# A two-helix minibinder on a DUF718 domain

The surface covered by this binder was formed by target helices and the loops beside them. It included a strip of glutamates, several lysines, and a nonpolar area built from tryptophan, methionine and valine. The target was a DUF718 domain-containing protein from leotiomyceta, and the binder was a 70-residue miniprotein.

Target sequence: MWSKPTNVQLPASPTASTEDPLSPTTQAKRRNPGRRYAQIVKLKPEHREEYKEVHAKVWPEVLAQIKACNIVDYSIFHDEESNILFASFKYVGYDYAGDMEKMRDNPKVREWWKMTDGWQQSLVPGAQSSEAGEPSWWKPVEEVFYYNPS

Starting binder sequence: GSPLPPSLQEAVRQRLLERLREIRRRREEAAPDGEYEESEEEDAEERRIQMAMYELYNGNPAAALAVAQQ

A model of the two together, with the target as the first chain:
Amino acid sequence: MWSKPTNVQLPASPTASTEDPLSPTTQAKRRNPGRRYAQIVKLKPEHREEYKEVHAKVWPEVLAQIKACNIVDYSIFHDEESNILFASFKYVGYDYAGDMEKMRDNPKVREWWKMTDGWQQSLVPGAQSSEAGEPSWWKPVEEVFYYNPS
Amino acid sequence: GSPLPPSLQEAVRQRLLERLREIRRRREEAAPDGEYEESEEEDAEERRIQMAMYELYNGNPAAALAVAQQ
Repeated sequence: MWSKPTNVQLPASPTASTEDPLSPTTQAKRRNPGRRYAQIVKLKPEHREEYKEVHAKVWPEVLAQIKACNIVDYSIFHDEESNILFASFKYVGYDYAGDMEKMRDNPKVREWWKMTDGWQQSLVPGAQSSEAGEPSWWKPVEEVFYYNPS
Repeated sequence: GSPLPPSLQEAVRQRLLERLREIRRRREEAAPDGEYEESEEEDAEERRIQMAMYELYNGNPAAALAVAQQ
């Protein structure tokens, strides 16, 4: 079934907002509520210590680019038994592909990825590097539950 | 470049990791209440060591050895 595009392009179409506009506190500009992403990659066990030590102090240029690309709540978890690195984050921008391209265009991010890719093994067939972008180096995984009480 | 002999390569790796742990310990001692101000010199040293750990296995082990010996 095809529905009319309610895309993020400049909306000439009516906006189907689910927010209640009647309260004074809801008169603020509607914000992108965000989309959550989760992804996995293997960490080479012989490089566990290197990986953990560099993430104790990630380069400021890399952190700045992550923020500029509208990524919030970014965490990486490690399961030692399975050697899985599990990343999750929330994207609050409007052009994910464009923001990820900006990430890949940053030479400091590329330098960071060259280092960290070397300690990881992708779970995506044919993936070459984080810089290549496609196929993705980190494997996207499906969210099967979310709950945020407000 | 050519890989280092295996025992030297492991020694270099351990030395680089030890230096990163020392930097982290110093940072924690400097800000025991959680407030912390980073210096440009500390950041540059830390980045150099991080890159040396990568280079050890990725084409420039001689540079990694040189960093480990500093």

Binder helix 1 lay along the target's acidic E49, E50 and E53, while helix 2 crossed the target's W59, M115 and W119. Every structure here, and every gain, loss or tie, was computed rather than measured. Each variant was built from and compared with the template, meaning the best design up to that point. Replacements always refer to the binder.

## The acidic strip and the surface around W59

The first variant was R24W/M51L. Binder R24 had formed a salt bridge with target E53, and M51 had rested against target W59, E111 and M115. Predicted binding was weaker, and the complex could not be modelled with confidence. Tryptophan cannot supply the charge pair, and branched leucine may fit less well than flexible methionine, so either replacement could have been responsible.

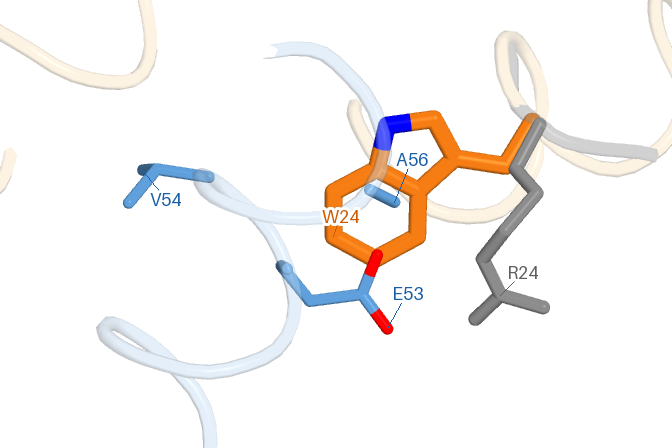
R24W is laid onto the template's pose near target E53, V54 and A56, with the old side chain gray, the new one orange and target residues blue. Here and below, any dashes link polar atoms that lie close in one sampled model; some don't hold up in repeat predictions, and the text doesn't count them.

Q14E/L17Q altered helix 1, where Q14 had only grazed target E49 and L17 had lain against target E49 and E50. The calculation disfavored the pair and gave no reliable placement. An added negative charge beside the glutamates could have been repulsive, and glutamine may have covered their carbon chains less well than leucine.

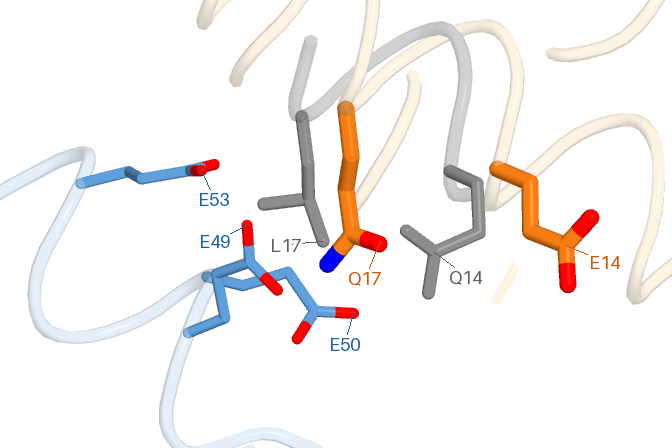
L17Q and Q14E are shown with target E49, E50 and E53.

R47P replaced a helix 2 arginine that leaned on target W59 and paired with target E61, while sitting near the like charge of target K108. This variant ranked worse, with its position on the target left uncertain. Proline lacks both arginine's reach and the backbone NH needed for helical hydrogen bonding, so it probably disturbed the helix as well as the contacts.

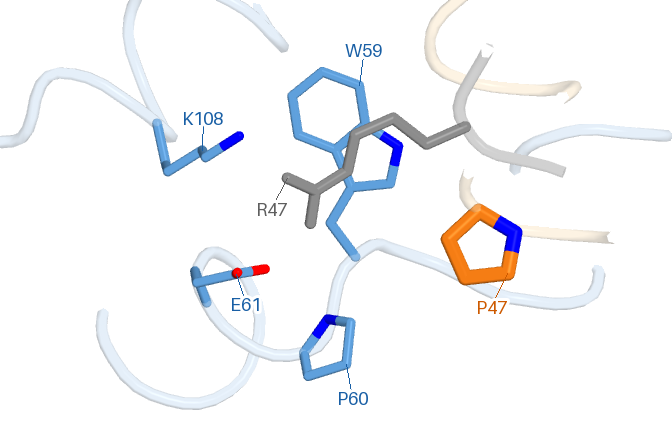
R47P is shown with target W59, P60, E61 and K108.

In R27W/E38S/Y54M, the original R27 and loop residue E38 had both touched target K57, E38 through a salt bridge, while Y54 had covered target K114 and M115. Predicted binding was essentially unchanged. W27 still met K57, S38 scarcely reached it, and M54 kept the tyrosine's partners while adding target W119. Elsewhere, binder R24 gained a hydrogen bond to the backbone of target E53, and binder M51 lost touch with target E111. Gains and losses may have balanced, and the starting design remained the template.

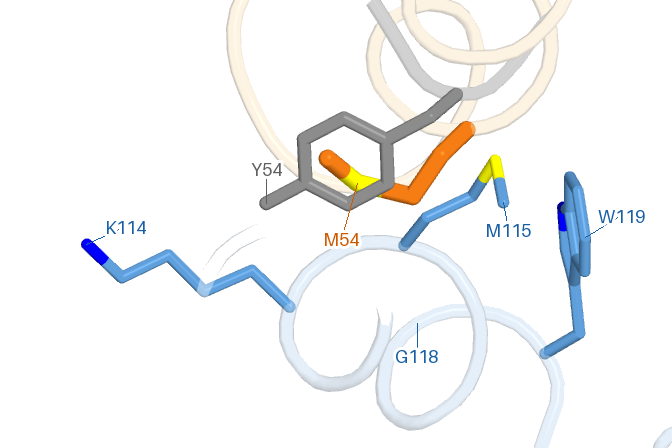
Y54M is shown with target K114, M115, G118 and W119.

R13S/L17M/R47E involved both helices. Binder R13 had formed salt bridges with target E49 and E50 and a hydrogen bond to the backbone of target E46. L17 had rested on the same E49 and E50, and R47 on target W59 and E61. The combination ranked worse and yielded no dependable model of the complex. Serine was presumably too short for the arginine's bonds, and E47 would have faced a like charge in E61, but the effects could not be separated.

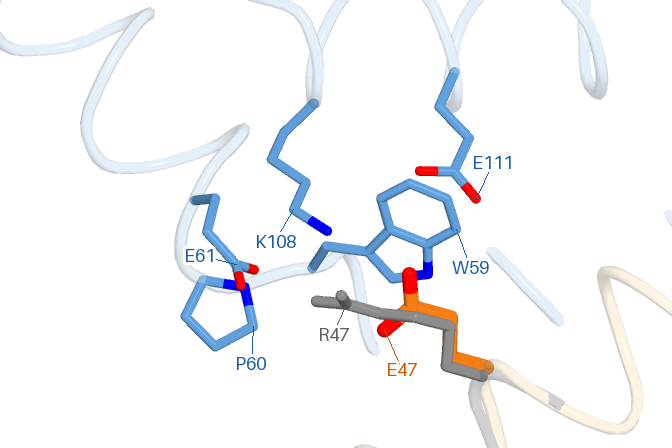
R47E is superimposed on the template's pose beside target W59, P60, E61, K108 and E111.

## Helix 2 and the patch around M115

S7E/Q50A/N60D changed two residues with no persistent target contact, S7 and N60, together with Q50, which had touched target V54 and M115 and hydrogen-bonded to target W59. Predicted binding was much stronger, and this variant became the template. A50 retained only the M115 contact, but binder E46 gained a salt bridge with target K57 and binder N58 settled against target G118. Neither E7 nor D60 engaged the target. A small, helix-favoring alanine may have let helix 2 seat better than a polar glutamine did, although the gain belonged to the three replacements together.

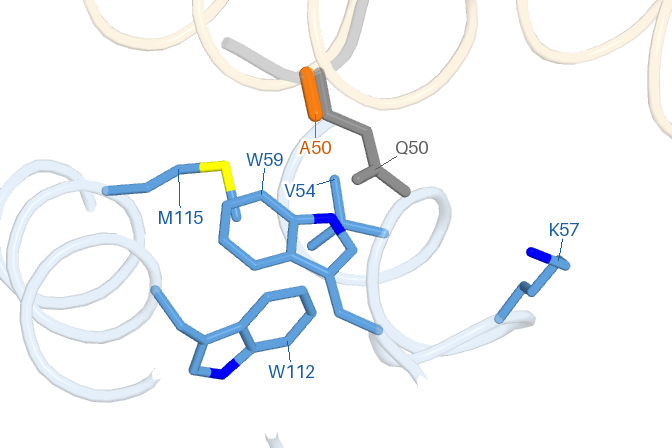
Q50A is shown with target V54, K57, W59, W112 and M115.

R47E/M51E/Y54M ran along the contact face of helix 2. R47 had met target W59 and E61, M51 had met target W59, E111 and M115, and Y54 now covered target G118 as well as K114 and M115. The calculation strongly disfavored this variant, and no convincing arrangement emerged. Since Y54M had been tolerated in another combination, the glutamates were the likelier cause. They would have put negative charge against nonpolar surface and near the target's E61 and E111.

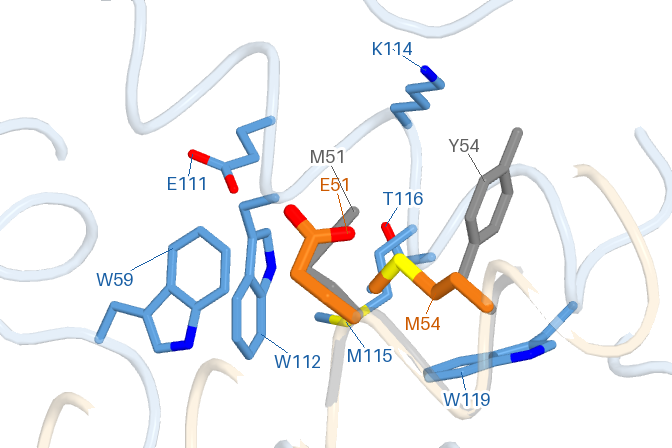
Y54M and M51E are laid onto the template's pose with target W59, E111, W112, K114, M115, T116 and W119.

R47H/N58S replaced the arginine at target W59 and E61 and the asparagine at target G118. It ranked level with the template and was not carried forward. H47 stayed against W59 and hydrogen-bonded to target E111, while neither S58 nor binder Y54 held a contact with G118. The E61 salt bridge therefore appeared dispensable here, perhaps because the histidine ring still covered W59 and found another polar partner.

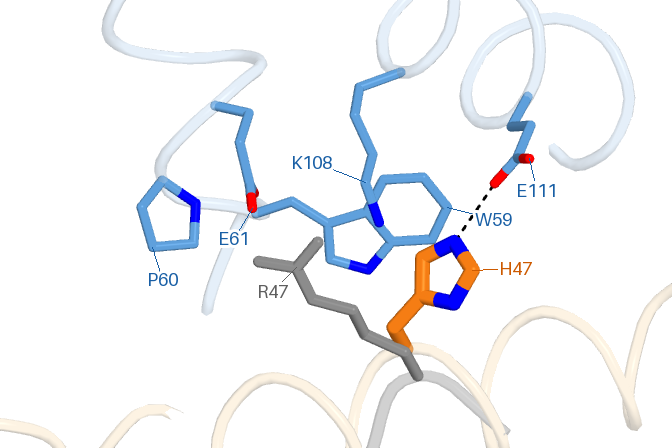
R47H is shown with target W59, P60, E61, K108 and E111.

L20Y/Y54E exchanged a leucine lying against target E53 and the tyrosine over target K114, M115 and G118. Predicted binding was far weaker, and the binder had no well-defined position. The larger ring at 20 may have crowded the interface, while glutamate at 54 would have been a poor cover for M115, even with a lysine nearby.

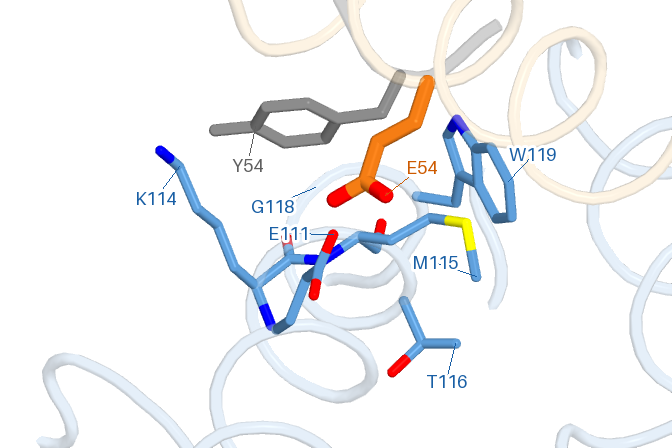
Y54E is superimposed on the template's pose with target E111, K114, M115, T116, G118 and W119.

## The flanks of helix 2 and the contacts of helix 1

D43E/M53L made two conservative replacements. Binder D43 had paired with target K57, and M53 had touched target E50 and W119. This variant ranked better and became the template. E43 merely brushed target P60, and L53 kept E50 but not W119. Binder L17 and R21 also lost contacts with target E53, including a salt bridge from R21. The contacts did not explain the improvement. Glutamate favors a helix more than aspartate does, which was one possible contribution.

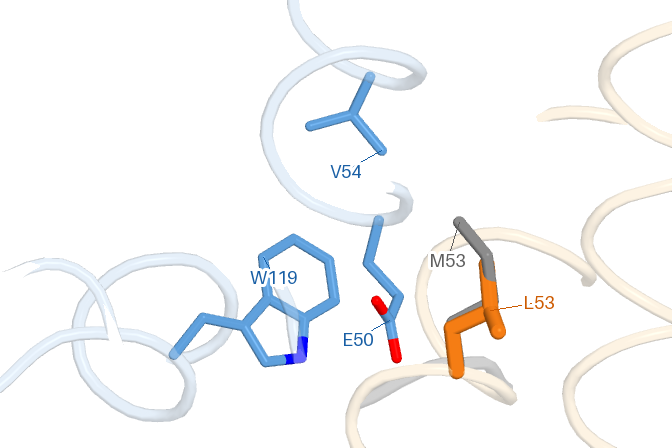
M53L is shown with target E50, V54 and W119.

L17K/R47N replaced the leucine on target E49 and E50 and the arginine on target W59 and E61. The variant ranked far worse, with no trustworthy model of the bound state. Lysine's charge complemented the acidic strip in principle, but that was not enough in this pair. Leucine's shape may have mattered more, or the short asparagine may have left W59 uncovered.

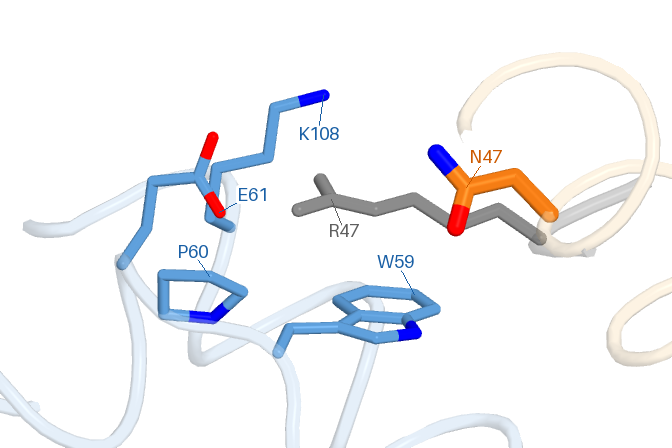
R47N is laid onto the template's pose with target W59, P60, E61 and K108.

In E46K/R47H/Y57H, binder E46 had by now only a marginal contact with target K57, R47 had its usual partners W59 and E61, and Y57 had rested on target H47. The calculation showed no clear preference, so the template stayed. K46 remained marginal, and the new H57 kept the tyrosine's partner. The histidine at binder position 47 again lay on target W59, this time hydrogen-bonding to target K108, and binder E43 moved against target P60. Preserved ring contacts plausibly accounted for the tie.

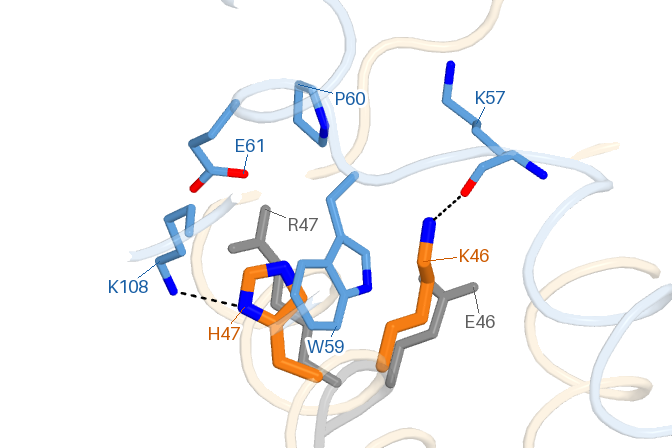
R47H and E46K are shown with target K57, W59, P60, E61 and K108.

E7S restored the original serine at a position with no lasting target contact. Predicted binding stayed about the same, and the template kept E7. Serine made no steady contact either. This suggested that the earlier large gain had come from Q50A, N60D or both, with little help from S7E.

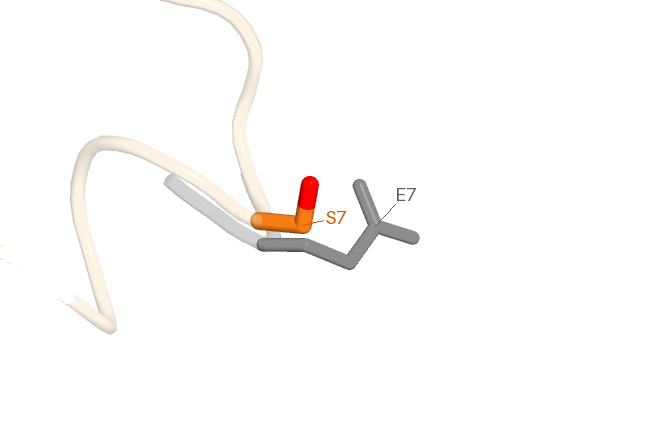
E7S is shown with no target residue close enough to be drawn.

L17Q/E46A/L53H changed both leucines touching target E50, of which L17 also touched target E49, along with the glutamate that skimmed target K57. It was heavily disfavored by the calculation, which could not place the binder reliably. Binder E46 had offered little contact to lose, so more polar side chains at 17 and 53 were the more plausible cause.

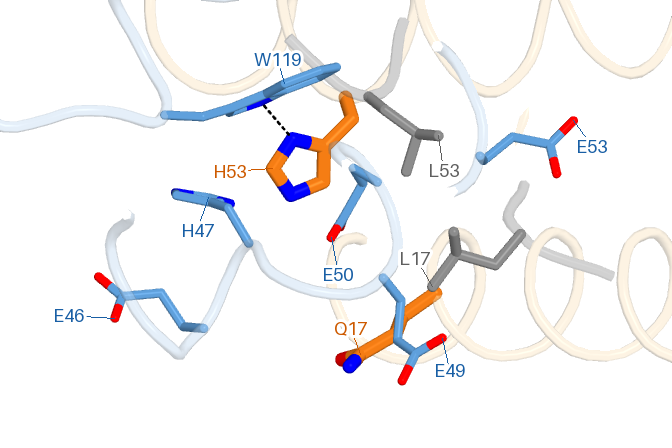
L53H and L17Q are shown with target E46, H47, E49, E50, E53 and W119.

E46Q alone exchanged the binder glutamate at the fringe of target K57 for its neutral amide. Predicted binding was stronger, and the variant became the template. Q46 was just as peripheral, and binder E38 stopped packing against K57 while keeping its salt bridge, so no new contact accounted for the gain. Removing negative charge near an acidic target may have helped. Lysine and alanine had also removed that charge without an overall gain, but only alongside other replacements that could have masked a benefit.

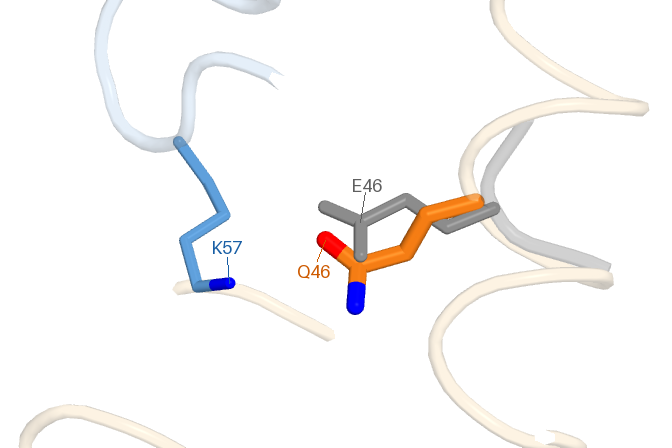
E46Q is shown with target K57.

L17E/L20E replaced the helix 1 leucines that lay on target E49 and E50 and on target E53, respectively. Predicted binding was much weaker, and no credible complex was obtained. The pair traded nonpolar cover for negative charges facing the acidic strip, making repulsion a likely reason.

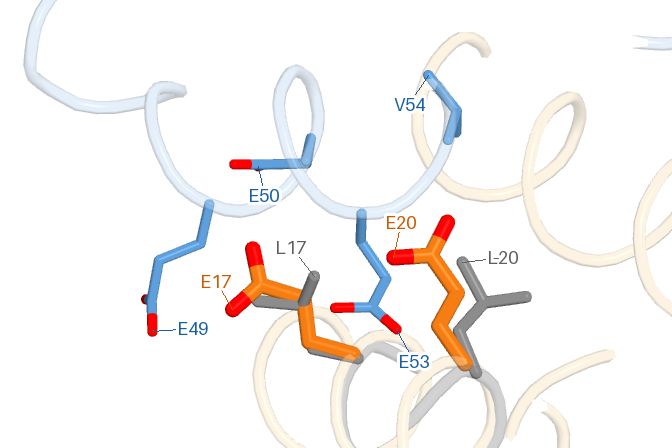
L20E and L17E are superimposed on the template's pose with target E49, E50, E53 and V54.

## The interface as a whole

The best design carried S7E/D43E/E46Q/Q50A/M53L/N60D. It ranked far better than the starting binder, and its interface was predicted with confidence.

Final binder sequence: GSPLPPELQEAVRQRLLERLREIRRRREEAAPDGEYEESEEEEAEQRRIAMALYELYNGDPAAALAVAQQ

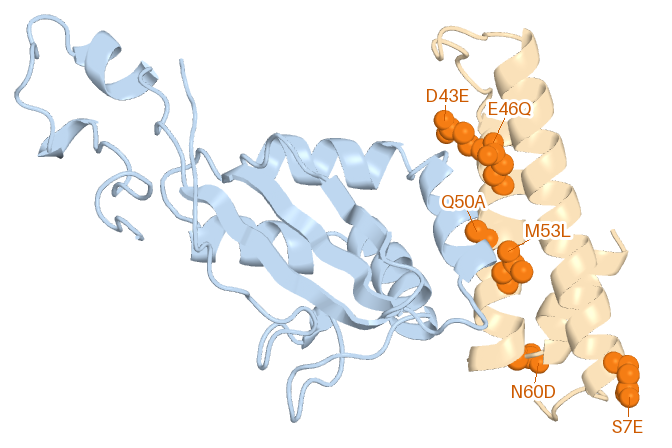
The final complex is shown with the target pale blue, the binder pale orange, and the side chains that differ from the start as orange spheres.

Along the target's E49, E50 and E53, the predictions favored arginines at binder positions 13, 21 and 24 to supply salt bridges, with leucines at 17 and 20 lying against the glutamate side chains. Every variant that replaced either leucine ranked worse, although each contained other changes too.

Over the target's W59 and M115, they favored a side chain able to cover the tryptophan at binder position 47, either arginine or histidine, followed by methionine at 51 and a large uncharged residue at 54, where tyrosine was kept and methionine was tolerated once. Alanine at 50 and leucine at 53 each arrived in a favored combination. At the edges, binder R27 and E38 held target K57, Y57 met target H47, N58 met target G118, and neutral glutamine was preferred to glutamate at binder position 46.

The calculations argued against proline at binder position 47 and against combinations that put glutamate at 17, 20, 47, 51 or 54. Overall, they favored positive charge reaching toward the acidic strip and nonpolar packing preserved on both helices, even where some peripheral salt bridges were given up.